Substitutions in a minibinder against Xenorhabdus chorismate mutase

The target is chorismate mutase from Xenorhabdus.

Target sequence: MSQLTKTNHQNILKPYRDSLDTINVKILALLSERMDICMRIAEIKAEKNIPMMQPQRINSLMNLLQERSIEFGLREEYTKEIFNLIIK

Starting binder, 69 residues: MSELLRLLERLFRDEPKYRAILKTFLAYVAREDDEEAKRILEELIGAAERGDKKAAKQIMGRIAASFFQ

Here is the predicted structure of the unmutated complex.
Amino acid sequence: MSQLTKTNHQNILKPYRDSLDTINVKILALLSERMDICMRIAEIKAEKNIPMMQPQRINSLMNLLQERSIEFGLREEYTKEIFNLIIK
Amino acid sequence: MSELLRLLERLFRDEPKYRAILKTFLAYVAREDDEEAKRILEELIGAAERGDKKAAKQIMGRIAASFFQ
């Protein structure tokens, strides 16, 4: 493969790679927003003496995420692994 | 170990939100047998020993995101 052929392949892919870069940055921004919301929840729980861990909430959250994974055509095992990294 | 806990409380002296979260999290770690929470506490203590307030705040954000739903 010549240098010119390799460069042409990169130019063809560039708009899709730019779109991926945009999406990946949006995912990071959403994770940051999620963390800010969890910080607010933690503040309220501390203030109101609500337990840190609430198993019914955890189960309800995971059930919702599994339902939405199917709706979006994502493998359940894949999304479960992602949210196990995000959630305890 | 109490020296390290005092360091954490001083690090967040002027930040009541972080102190409230820390107090709740430390009570949880002391009461429960949760290995993941213990590992995160060790990371937090390490950041405090280095005087790295930015890292300590980032770890507190991780605690909130992981444990406070």

All structures and binding effects here are computed rather than measured, so they may be mistaken.

1. The first design changes F to T at binder position 68, and the predicted effect is negative. In the starting reference, this loop residue rests against target A42, K45 and M52. With T, the binder cannot be placed reliably, probably because a short, polar side chain covers much less of that surface than a ring.

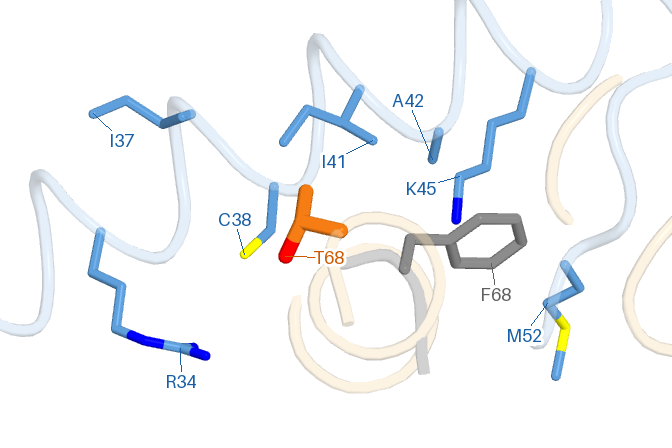
F to T at position 68, overlaid on the reference pose near target A42, K45 and M52, with the old side chain gray, the new one orange and target residues blue. These views use one predicted model apiece and draw its polar contacts as dashes; only those that persist from model to model count as bonds in the text.

2. Combining I to Q at position 21 with F to A at position 67 gives a poorer predicted binder. Binder I21, in helix 2, contacts target M39 and A42, while F67, in helix 4, contacts target M52, M53 and K88. Both substitutions remove hydrophobic surface, and the pose becomes uncertain, but their effects cannot be separated.

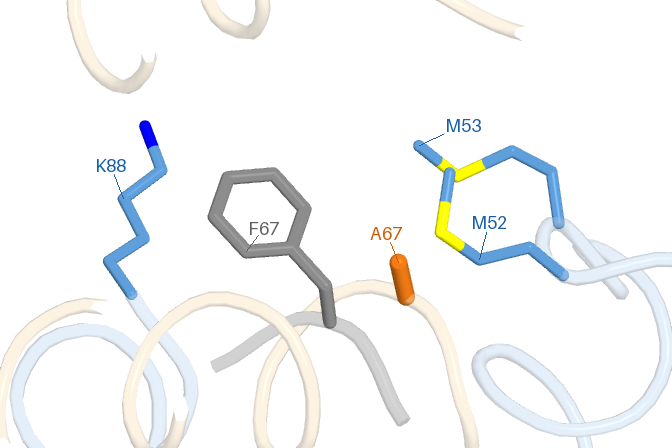
F to A at position 67, with target M52, M53 and K88.

3. With A to P at position 65, the design is predicted to bind worse. Binder A65 touches target M35 and hydrogen bonds through its backbone to target R34. Proline may distort this end of helix 4 and disturb that bond, though the new pose is too uncertain to tell.

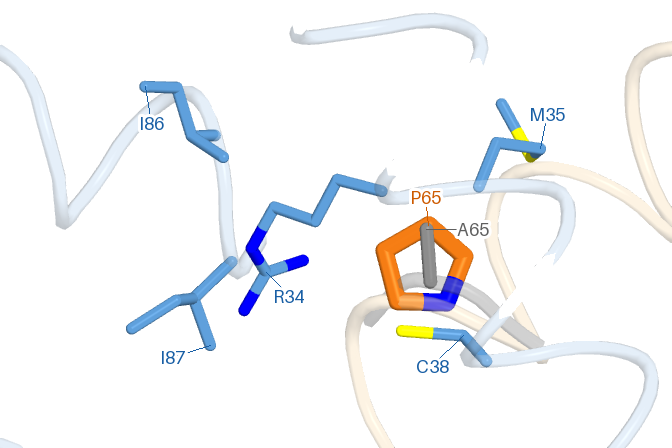
A to P at position 65, near target R34 and M35.

4. For F to L at position 67, the predicted effect is negative, and no dependable pose emerges. Leucine is still hydrophobic, so the surface formed by target M52, M53 and K88 seems to need the size or flat face of the ring as well.

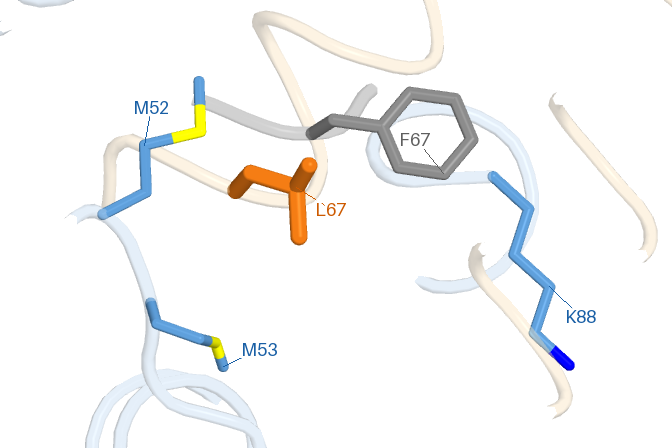
F to L at position 67, beside target M52, M53 and K88.

5. Changing Y to M at position 28 makes a poorer predicted binder. From helix 2, binder Y28 lies against target M52 and M53. Methionine sulfur often interacts well with aromatic rings, and a flexible chain may be a weak replacement, although the new placement is too doubtful to confirm this.

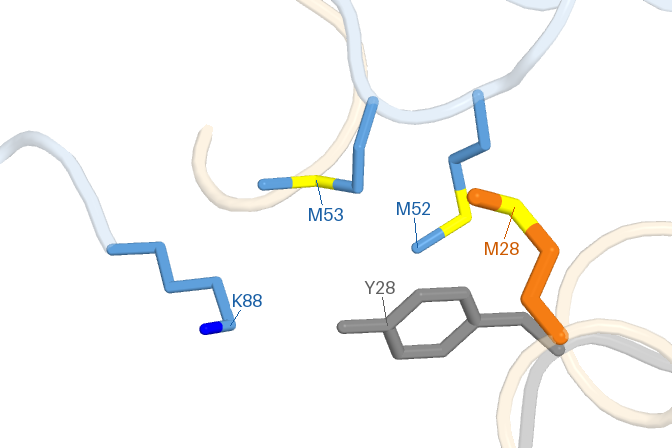
Y to M at position 28, overlaid on the reference pose by target M52, M53 and K88.

6. The design with R to Y at position 62 is predicted to bind much better and becomes the reference. In helix 4, binder R62 only grazes target M35, and Y62 only grazes target M35 and K88. The salt bridge from binder D34 to target K88 also disappears. These contacts do not explain so large a gain.

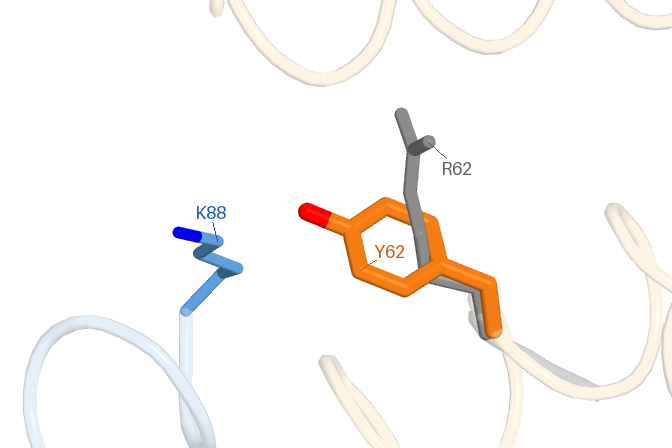
R to Y at position 62, with target K88.

7. G to I at position 61 has a negative predicted effect. Isoleucine turns a faint contact from helix 4 with target M35 and M39 into real packing, and binder F68 regains a contact with target K45. However, binder A64 loses target C38. The added bulk may shift the helix out of its close fit.

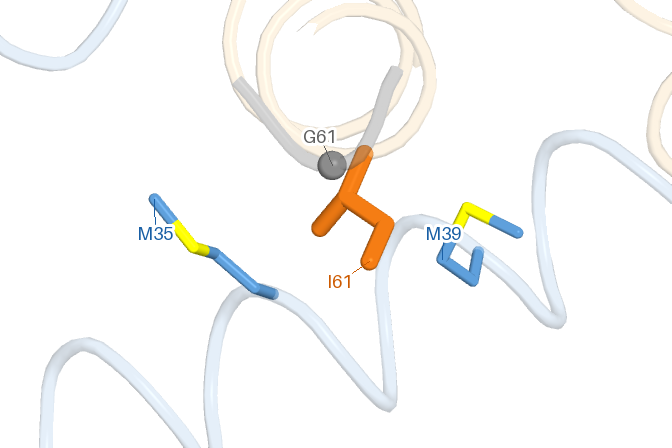
G to I at position 61, next to target M35 and M39.

8. After T to H at position 24, predicted binding is about the same. Binder T24, in helix 2, touches target M52. Histidine instead reaches target K45, A46 and P51 and hydrogen bonds to the backbone of target I50. The extra contacts bring no clear benefit here, so the reference keeps T24.

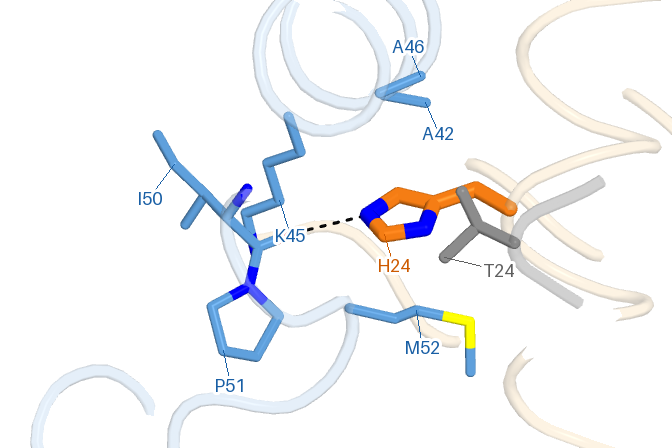
T to H at position 24, among target K45, A46, I50, P51 and M52.

9. The predicted effect of F to L at position 25 is neutral. Both side chains meet target M52 from helix 2, suggesting that a hydrophobic group is enough here, with or without a ring. The reference keeps F25.

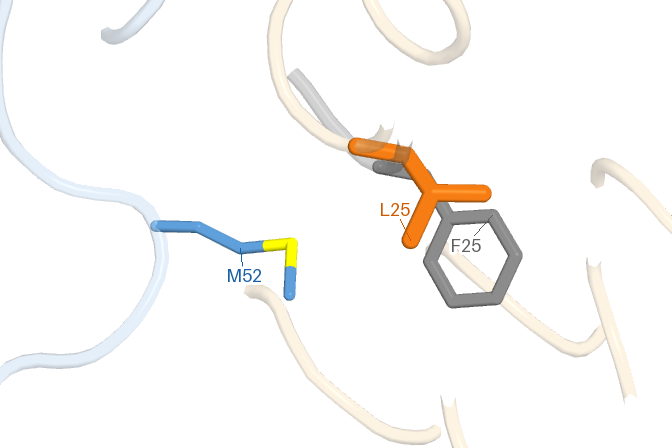
F to L at position 25, with target M52.

10. F to V at position 67 yields a much poorer predicted binder, with no trustworthy pose. Valine is probably too short to span target M52, M53 and K88, and its branching is unfavorable in a helix. As with leucine, hydrophobicity alone appears insufficient.

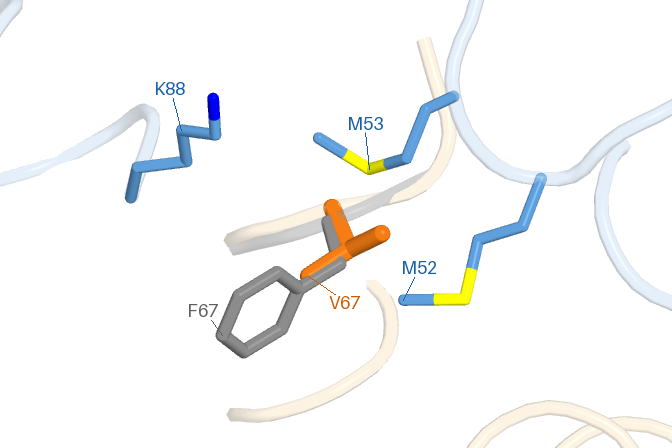
F to V at position 67, near target M52, M53 and K88.

11. Together, A to V at position 65 and F to Y at position 68 have a strongly negative predicted effect, and the pose is unreliable. Valine could crowd the spot where binder A65 meets target R34 and M35. Tyrosine adds a hydroxyl to the ring that sits against target A42 and M52. This design cannot show which is responsible.

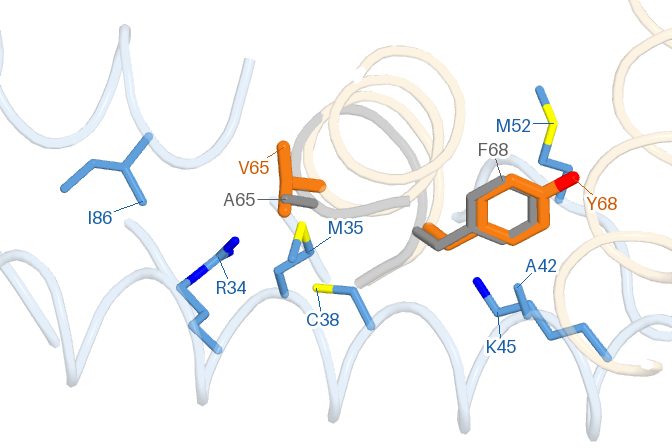
A to V at position 65 and F to Y at position 68, with target R34, M35, A42, K45 and M52.

12. S to R at position 66 gives a better predicted binder, which becomes the reference. Arginine in helix 4 retains serine's contact and backbone-to-backbone hydrogen bond with target K88. It adds packing against target I87 and hydrogen bonds to the backbone of target N84, L85 and I87. Its long, positive side chain likely suits the exposed carbonyls where that target helix ends. The salt bridge between binder D34 and target K88 also returns.

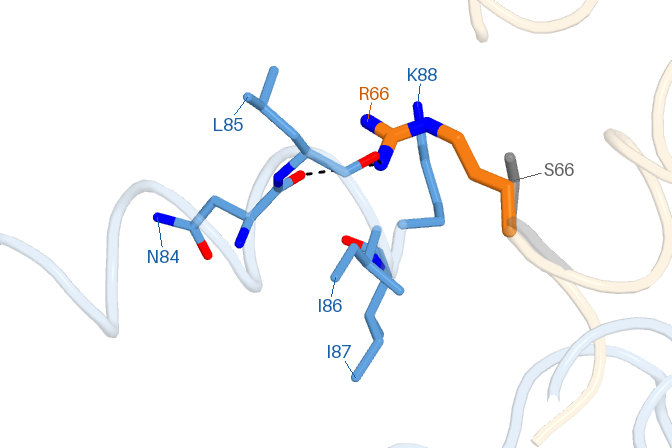
S to R at position 66, alongside target N84, L85, I87 and K88.

13. Pairing T to H at position 24 with F to Y at position 68 has a positive predicted effect, and both carry forward into the reference. Binder H24 keeps threonine's contact with target M52, adds target K45 and A46, and hydrogen bonds to the target I50 backbone. Binder Y68 adds target K45 to A42 and M52, while binder I21 gains target E43. Histidine alone was neutral in an earlier reference and tyrosine is never tested alone, so neither can take the credit. That Y68 is tolerated does make V65 the likelier problem in design 11.

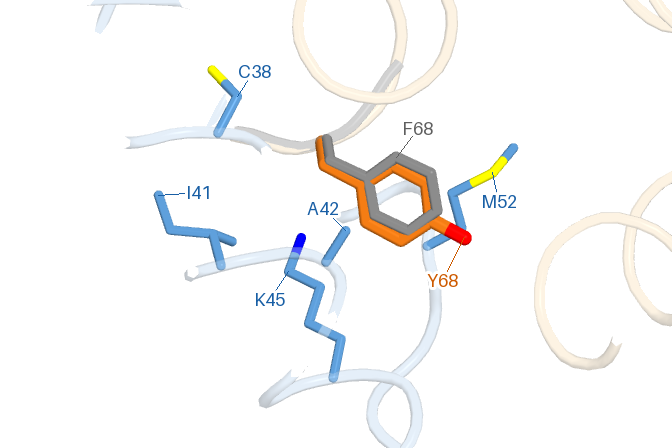
F to Y at position 68, near target A42, K45 and M52.

14. With H to W at position 24 and A to G at position 64, the design is predicted to bind much worse and has no reliable placement. Tryptophan may be too large for histidine's spot by target K45, A46 and I50. Glycine removes the methyl group touching target C38 and M39 and could loosen helix 4. Either or both might be responsible.

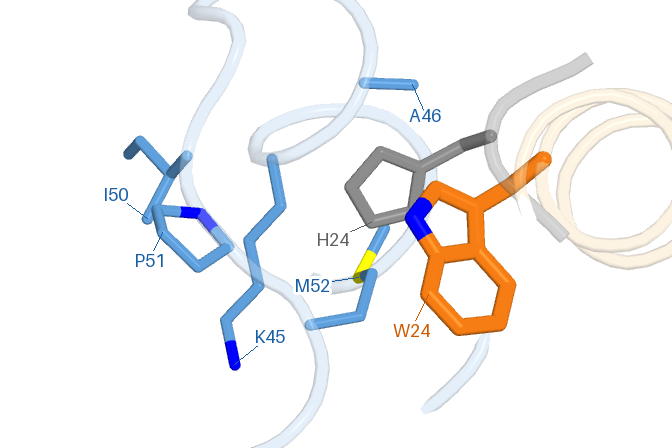
H to W at position 24, beside target K45, A46, I50, P51 and M52.

15. I to V at position 21 leaves predicted binding essentially unchanged. Valine still contacts target M39, A42 and E43, so isoleucine's extra carbon seems dispensable. The reference keeps I21.

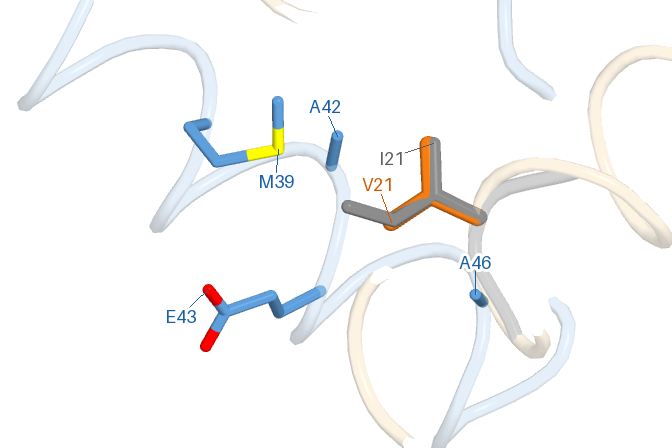
I to V at position 21, with target M39, A42 and E43.

16. H to V at position 24 results in a poorer predicted binder. Valine still touches target A46 and M52 but loses target K45 and the hydrogen bond to target I50. Elsewhere, binder I21 loses target E43 and binder R66 no longer packs against target I87. Histidine's reach and polarity seem useful in this reference, even though it offered no advantage over threonine in design 8.

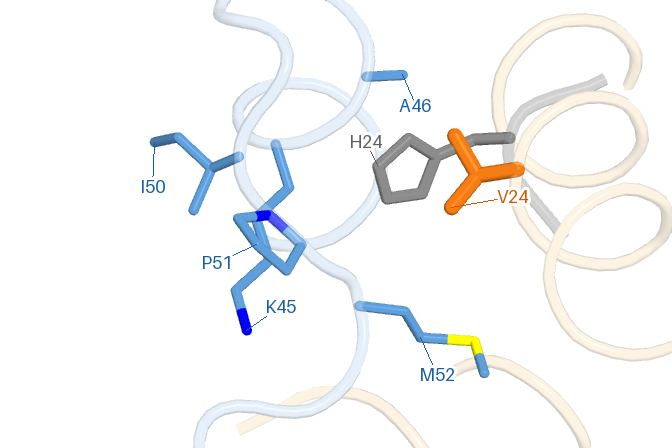
H to V at position 24, near target K45, A46, I50 and M52.

The best overall is design 13, carrying H24, Y62, R66 and Y68. It is predicted to bind much better than the start, and its interface is modelled with confidence.

Final binder: MSELLRLLERLFRDEPKYRAILKHFLAYVAREDDEEAKRILEELIGAAERGDKKAAKQIMGYIAARFYQ

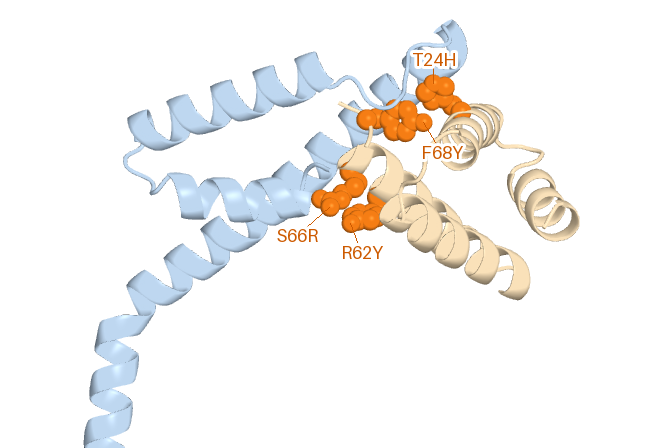
The whole final complex, with the target pale blue, the binder pale orange and side chains that differ from the start as orange spheres.

The predictions favor a binder that surrounds target M52 and M53 with aromatic rings: F at 67, Y at 28, and F or Y at 68, which also covers target A42 and K45. The smaller or nonaromatic replacements tried at these positions all lower predicted binding. Hydrophobic contact is more flexible at binder positions 21 (I or V) and 25 (F or L).

Along target R34, M35, C38 and M39, the predictions favor small residues in binder helix 4: G61, A64 and A65. Avoid I at 61 and P at 65. V at 65, G at 64, W at 24 and Q at 21 are suspect, but each appears only alongside another substitution.

At the edges, the predictions favor side chains that hydrogen bond to target backbone: R66 for target N84, L85 and I87, and, with Y68 present, H24 rather than V for target I50. Y62 is also worth keeping, since it brings the largest predicted gain despite hardly contacting the target.